# Side-chain swaps in a nanobody against YmgD

The target is the YmgD protein from Rhodobacterales, or possibly one domain of it.

Target sequence: MLRYFSKYVVATACLFTLGGIAQADEAMDKIITTAQPFMHHSCGSVIASYGDDEAQVAEIVRLMAMVSLYNRQIDILAELPEEQDRDGLKDEFIEELEDACDDDPGMLLAGAVDLAVKETMEAFD

Starting nanobody, numbered sequentially along the chain: QVQLQESGGGLVQAGGSLRLSCAVSGITISEFFMYWYRQAPGKQRELVAIIIMEDVTDYADSAKGRFTISRDNTKNTVYLQMDNLKPEDTAVYYCNAGDIFGSYWGQGTQVTVSS

Predicted structure:
């Protein structure tokens, strides 16, 4: 019974989650602001600048990927609701990103990440 | 199975302090962006604080200077220290973990600040 009403509240709250969408937009605004100093980097230049800090490079990529998912309006939990369907997403994303950056190390990293998001979601379609 | 479990809520008088905890299992919090949200009765859920990257934190305007988000990666736990609490801070507080492959919510902990 609670699950049934929660389902309808969530669906009906598409209008009420306009405010929830605004809160999600607020969180995304902070993610975008945090990403902004890195957005000028190419695949090559991010490694030149931060390559000795693997954790920071991973976080920069994660920030850019979150922006890509938001801009593409992809909700991974809605598209792949079963946990086993999400197995290998990270590995596929890393492969696609490495392929894009290997093909053109001078391309913007944000563009390579966006392409990798697109290719990954198509492979898990 | 991923689980986020908030604790540390309760009733406190205005001007008081609380420390919320979010114990996380099934994922490693250092691989996620960690958030605190809150939702007051009759209002929409709002972002309170975010911790991303190793030491990058940010806060909603209503929380700046009073609230501090932190994490302990060895305990896989995120904290929200809330000082100088006001009645308008009364809400259910939710922990959230987000990355490009998923977003996970806790069940929430009630914070009530009396005048």
């Amino acid at each position: 019974m609670l699950r049934y009403f929660s389902k309808y509240v969530v669906a009906t709250a598409c209008l009420f989650t306009l405010g929830g969408i605004a809160q999600a937009d607020e969180a995304m605004d902070k993610i975008i602001t945090t990403a902004q100093p890195f957005m000028h980097h190419s695949c090559g230049s991010v490694i030149a600048s931060y390559g000795d800090d693997e954790a920071q490079v991973a976080e920069i990529v994660r920030l850019m990927a979150m922006v890509s998912l938001y801009n593409r309006q992809i909700d991974i939990l809605a598209e792949l609701p079963e946990e086993q369907d999400r197995d290998g997403l990270k590995d596929e994303f890393i492969e696609e990103l490495e392929d894009a950056c290997d093909d053109d190390p001078g391309m913007l990293l944000a563009g390579a990440v966006d392409l990798a998001v697109k290719e990954t979601m198509e492979a898990f379609d | 199975q991923v689980q986020l479990q908030e604790s540390g809520g309760g009733l406190v008088q205005a001007g008081g302090s609380l420390r919320l905890s979010c114990a996380v299992s099934g994922i490693t919090i250092s691989e996620f962006f960690m958030y605190w949200y809150r939702q007051a009765p009759g209002k929409q859920r709002e972002l309170v604080a975010i911790i991303i990257m190793e030491d990058v934190t940010d806060y909603a305007d209503s929380a700046k200077g009073r609230f501090t988000i932190s994490r302990d990666n060895t305990k896989n736990t995120v904290y929200l220290q809330m000082d100088n609490l006001k009645p308008e801070d009364t809400a259910v507080y939710y922990c959230n973990a987000g990355d490009i492959f998923g977003s996970y919510w806790g069940q929430g902990t009630q914070v009530t600040v009396s005048s």

All structures and binding outcomes here come from computer predictions, not measurements.

## G102R

Swapping G102 for arginine in the nanobody's CDR3 loop leaves predicted binding essentially unchanged. The glycine only grazes target L77. Arginine also reaches target E83 and R86, but just as lightly, and nanobody I50 gains contact with target I31. The extra length seems to find no firm partner, and the starting sequence remains the template, the best design so far.

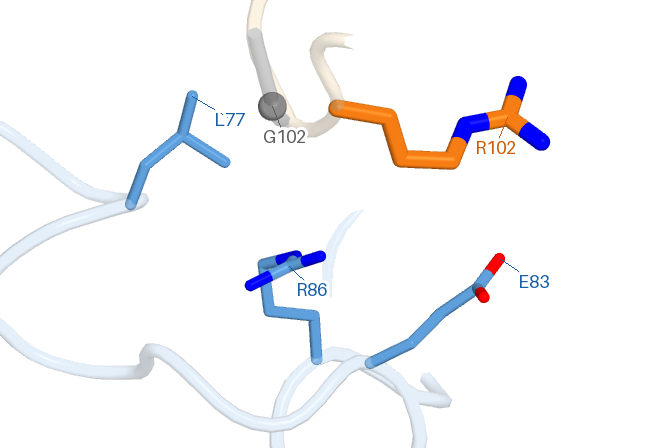
G102R near target L77, E83 and R86, with the old side chain in gray, the new one in orange and target residues in blue. These views use one predicted model apiece and draw its polar contacts as dashes; the discussion ignores those that don't recur across predictions.

## G98E

G98E, also in CDR3, is predicted to improve binding greatly. Glycine has no steady contact here, whereas glutamate lies against target M66, and nanobody M53 now meets target L63. Since methionine is uncharged, the benefit may come from the carbon stretch of glutamate covering a hydrophobic surface. This design becomes the template.

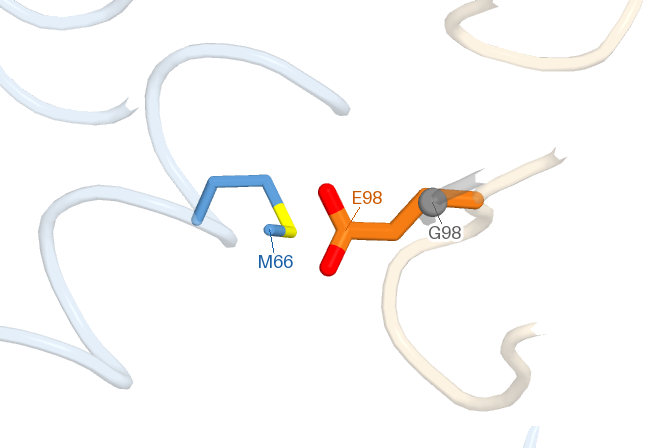
G98E beside target M66.

## I52P, M53S, T57A and S103G

Combining I52P, M53S and T57A in CDR2 with S103G in CDR3 makes the nanobody less likely to bind, by the model. M53 rests against target T34, F38, E59 and L63, while serine only brushes T34 and E59. Proline keeps the contact with target T34, and positions 57 and 103 contribute little before or after.

Elsewhere, nanobody I50 gains target I31, but E31 loses its backbone hydrogen bond to target R62 and E98 leaves target M66. No single swap can be blamed, and the template stays.

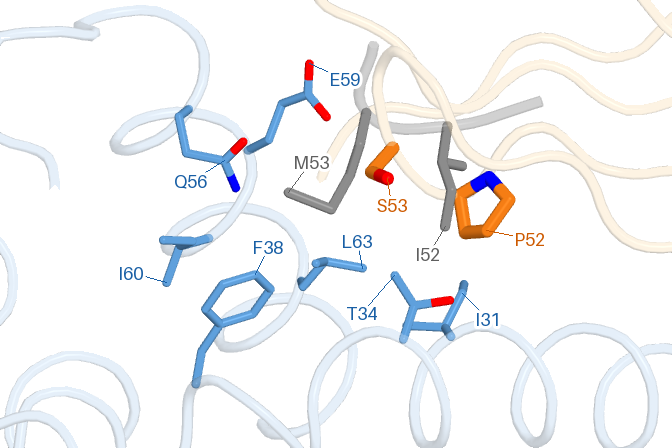
M53S and I52P among target I31, T34, F38, E59 and L63.

## F101N

The CDR3 swap F101N is predicted to destabilize the complex severely. The phenylalanine ring nestles among target I76, L89, K90 and F93, a largely hydrophobic group. With asparagine, the model cannot place the nanobody reliably. A small polar amide is probably a poor substitute for the ring, so F101 stays.

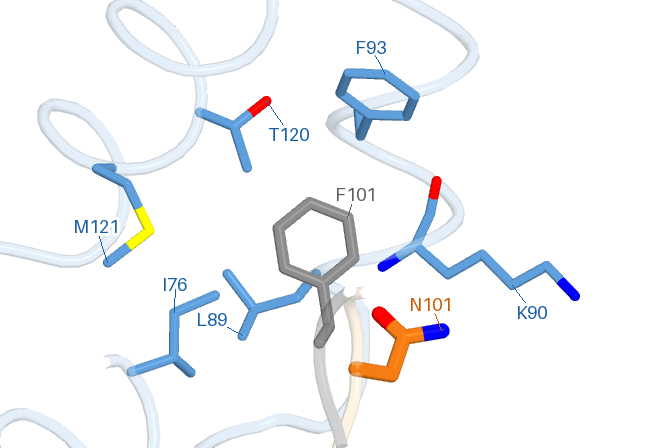
F101N, with the variant laid onto the earlier design's pose, near target I76, L89, K90 and F93.

## D58E

Lengthening a CDR2 acid with D58E is predicted to impair binding. Both side chains lie against target K30, but in the variant nanobody K64 also comes close to that lysine. Repulsion between the positive charges may contribute, though the contacts offer no clear explanation. The template keeps D58.

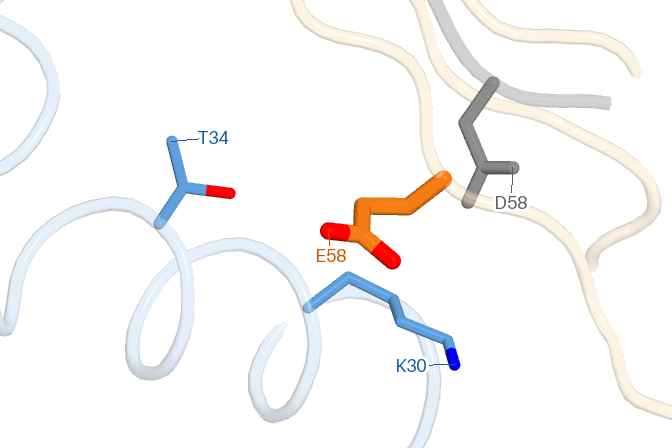
D58E beside target K30 and T34.

## E54N, V56T, G102N and S103Q

Together, E54N and V56T in CDR2 and G102N and S103Q in CDR3 are predicted to stabilize the complex. E54 sits near another negative charge, target D53, and neutral asparagine removes that pairing without making a steady contact. Position 56 still skims target T34. N102 adds a hydrogen bond to target R86, and Q103 settles against target L77, which serine hardly reaches.

As the nanobody shifts, its F101 gains a backbone hydrogen bond to target R86 and its Y104 meets target E83. Against these gains, nanobody M53 leaves target L63, I100 leaves target M66, and K64 approaches target K30. The credit belongs to the group, and all four swaps enter the template.

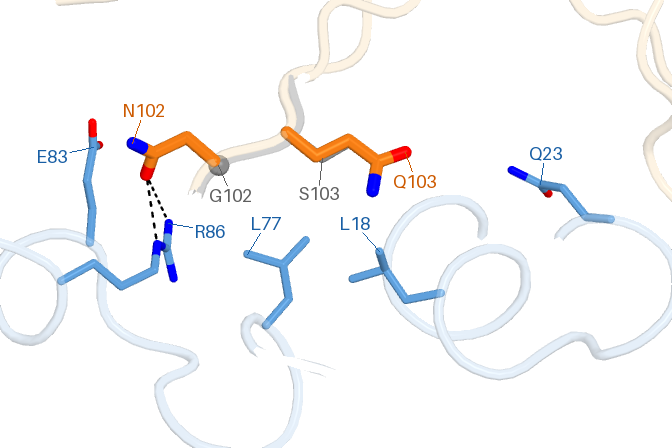
S103Q and G102N, with the old binder laid onto the new pose, near target L77, E83 and R86.

## F101L

With F101L, the nanobody is far less likely to bind, by the model. Leucine keeps target L89 and F93, but trades I76, K90 and the backbone hydrogen bond to R86 for L69, V117 and T120. The binding position shifts, and despite new contacts elsewhere, nanobody Y104 loses a hydrogen bond to target E83. Hydrophobicity alone appears insufficient, suggesting that the flat ring matters. The template is unchanged.

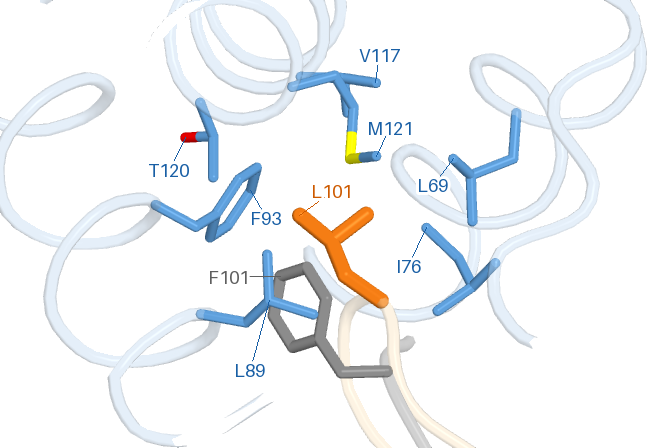
F101L among target L69, I76, L89, F93, V117 and T120.

## E98S

E98S is predicted to impair binding sharply. Serine loses glutamate's contact with target M66, the nanobody moves, and its Y104 parts from target E83. A new backbone hydrogen bond between nanobody N54 and target E59 does not compensate. Serine and glycine both fall short of M66, which suggests that this position needs reach. E98 stays.

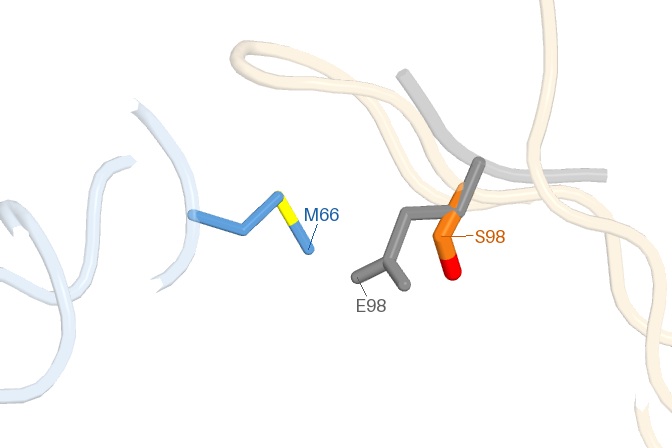
E98S beside target M66.

## D58W

The model predicts that D58W strongly destabilizes the complex. In this template, aspartate forms a salt bridge with target K30. Tryptophan touches K30 and T34 but cannot pair with the charge, and in the shifted complex nanobody I52 loses target T34. With glutamate also faring worse, the site seems to prefer a short acid, and D58 is kept.

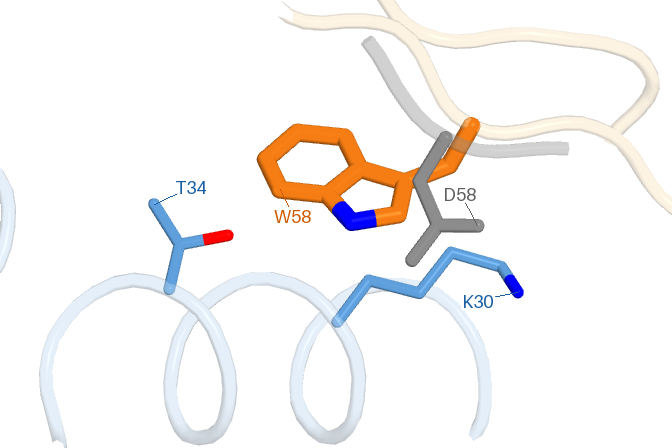
D58W beside target K30 and T34.

## Y59F, D99G, F101R and N102P

Y59F in CDR2, combined with D99G, F101R and N102P in CDR3, leaves the nanobody much less likely to bind, by the model. No trustworthy arrangement emerges, so only the old contacts can be read. Y59 has a backbone hydrogen bond to target K30, D99 lightly touches target R62 and M66, F101 fills its hydrophobic site, and N102 hydrogen-bonds to target R86.

Losing the ring is a plausible cause, given the other swaps at 101, but glycine and proline could also reshape the loop. None of these swaps is kept.

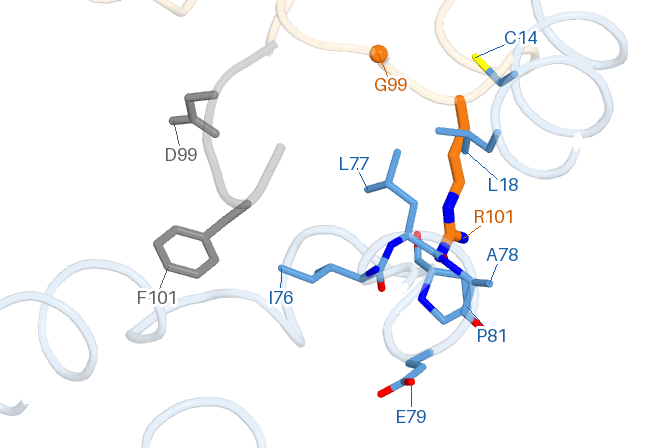
F101R and D99G, with the variant laid onto the earlier design's pose, near target L18, I76, L77 and E79.

## I52S

A large predicted loss of binding follows the CDR2 swap I52S. Isoleucine leans on target T34, whereas serine hydrogen-bonds to target E59 instead. The nanobody shifts and picks up other contacts, but its F33 comes away from target I31 and R62. The new polar bond apparently cannot replace the lost packing, so the template retains I52.

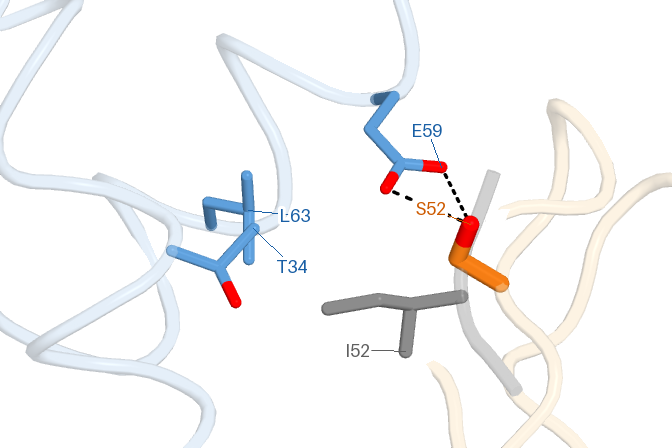
I52S near target T34, E59 and L63.

## I100L

I100L in CDR3 is predicted to destabilize the complex markedly. Isoleucine fits against target R62, A65 and F93. Leucine keeps A65 and F93 but loses R62, and nanobody Y104 slips off target E83. These side chains are equal in size and branch at different points, so shape probably matters. I100 stays.

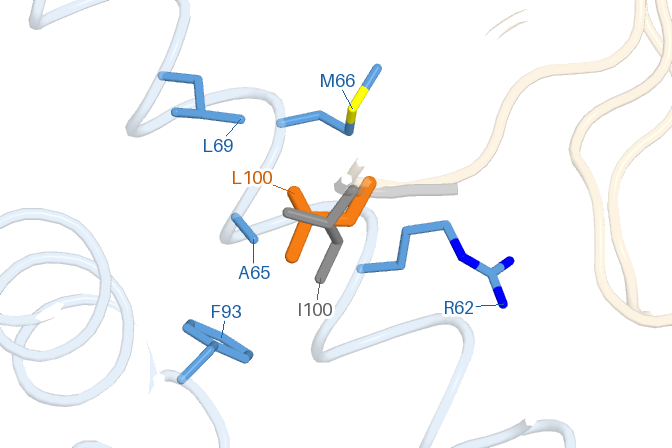
I100L among target R62, A65, M66, L69 and F93.

## Y59Q

Y59Q makes binding more likely, by the model. Both residues have a backbone hydrogen bond to target K30, so the effect appears indirect. The nanobody settles differently: its Y35 meets target A27, L47 meets target K30, and I50 moves from target K30 to I31, while Y104 loses contact with target E83. Better seating along this target helix may explain the gain. Q59 joins the template.

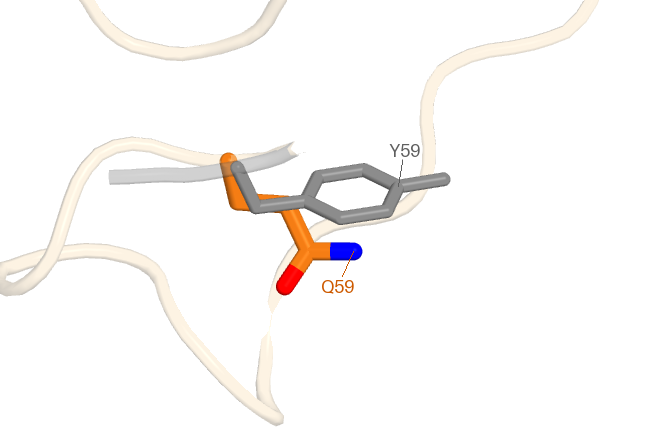
Y59Q, with no target residue close enough to be drawn.

## F101Y

Adding a hydroxyl with F101Y is predicted to impair binding. Tyrosine keeps target L89, K90 and the backbone hydrogen bond to R86, but loses F93. It also contacts target A11, T12 and A13, with backbone hydrogen bonds to T12 and A13. More contacts need not mean a better design: the polar tip may suit the site beside F93 poorly. The template keeps phenylalanine.

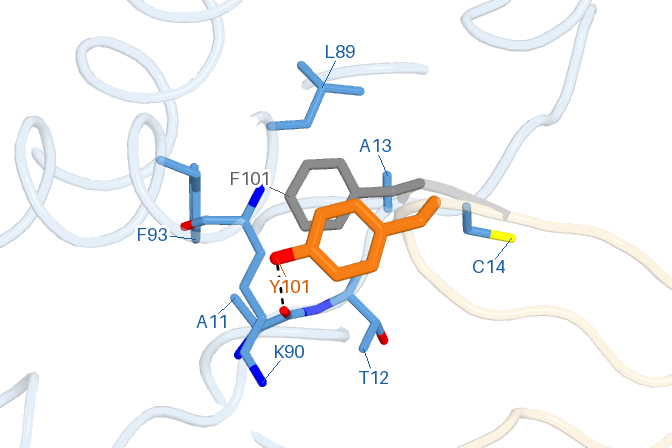
F101Y near target A11, T12, A13, L89, K90 and F93.

## F101N on the Q59 template

On this template, F101N is again predicted to destabilize the complex severely. Asparagine preserves the backbone hydrogen bond to target R86 but loses the ring's contacts with L89, K90 and F93. The nanobody shifts, and its I100 abandons target R62 and A65 for K90. The ring thus seems to position its neighbor too, and F101 remains.

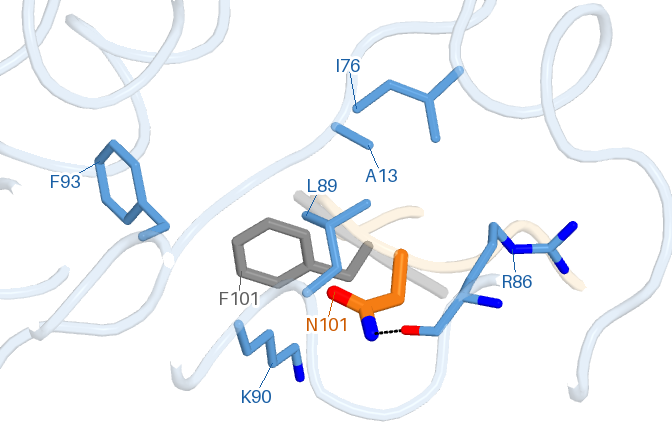
F101N near target I76, R86, L89, K90 and F93.

## M53T

The CDR2 swap M53T is predicted to improve binding. Methionine spreads across target T34, F38, E59 and L63. Threonine touches only E59, while nanobody T56 gains contact with target T34. A compact residue may let the loop settle, but the contacts do not fully explain the gain. Serine here belonged to a poorer design, although its companion swaps prevent a direct comparison. T53 enters the template.

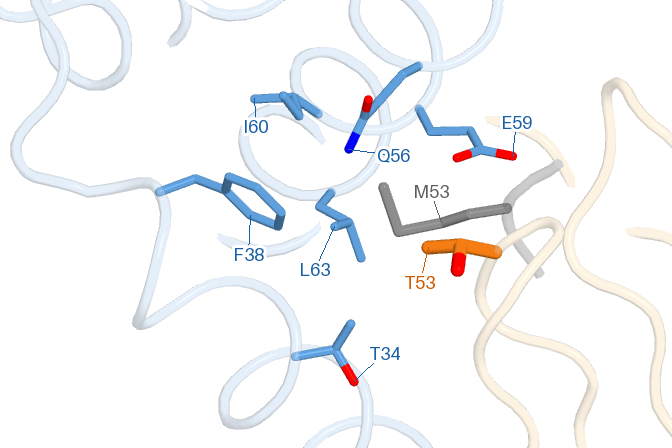
M53T near target T34, F38, E59 and L63.

## I100T

By the model, I100T makes the nanobody less likely to bind. Threonine branches like isoleucine but is smaller and polar, and it keeps target A65 while losing R62 and F93. Nanobody F33 also loses target I31, and T56 loses target T34. Taken with the leucine result, this suggests that both nonpolar bulk and shape count. I100 is retained.

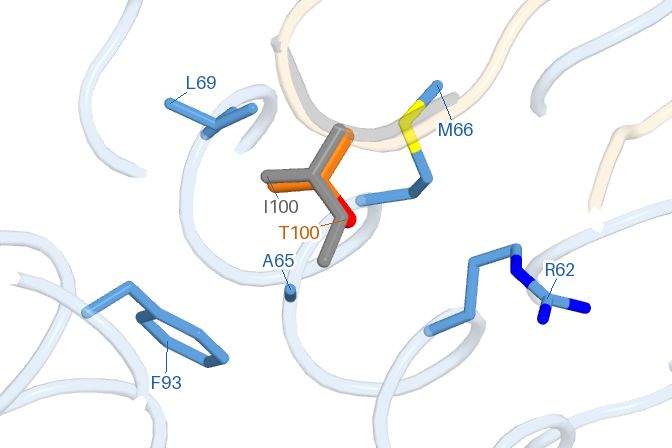
I100T among target R62, A65, M66, L69 and F93.

## The resulting nanobody

The best design carries M53T, E54N, V56T, Y59Q, G98E, G102N and S103Q. It is far more likely to bind than the starting nanobody, by the model, and its interface is predicted with confidence.

Final sequence: QVQLQESGGGLVQAGGSLRLSCAVSGITISEFFMYWYRQAPGKQRELVAIIITNDTTDQADSAKGRFTISRDNTKNTVYLQMDNLKPEDTAVYYCNAEDIFNQYWGQGTQVTVSS

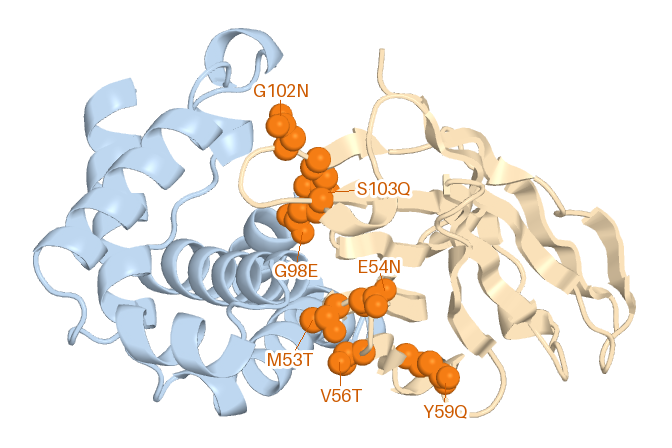
The whole final complex, with the target in pale blue, the nanobody in pale orange and side chains that differ from the start as orange spheres.

## What YmgD wants from a binder

The predictions favor a closely fitted CDR3 against the target's helices. Nanobody position 101 wants phenylalanine among target I76, L89, K90 and F93, position 100 wants isoleucine against target R62, A65 and F93, and position 98 wants a side chain long enough to reach target M66, as glutamate does. N102 and Q103 add polar side chains at target R86 and L77, though their support comes only from a group of swaps.

In CDR2, the model favors isoleucine at 52 against target K30 and T34, aspartate at 58 paired with target K30, threonine at 53 and glutamine at 59. Nanobody F33 in CDR1, never swapped, lies across target I31, R62, L63 and M66.

The predictions argue against shortening position 98, enlarging position 58, or trading the hydrophobic side chains at 52, 100 and 101 for polar ones. Even the conservative swaps I100L, F101L, F101Y and D58E are predicted to impair binding, so these sites appear to need the matching shape as well as the matching chemistry.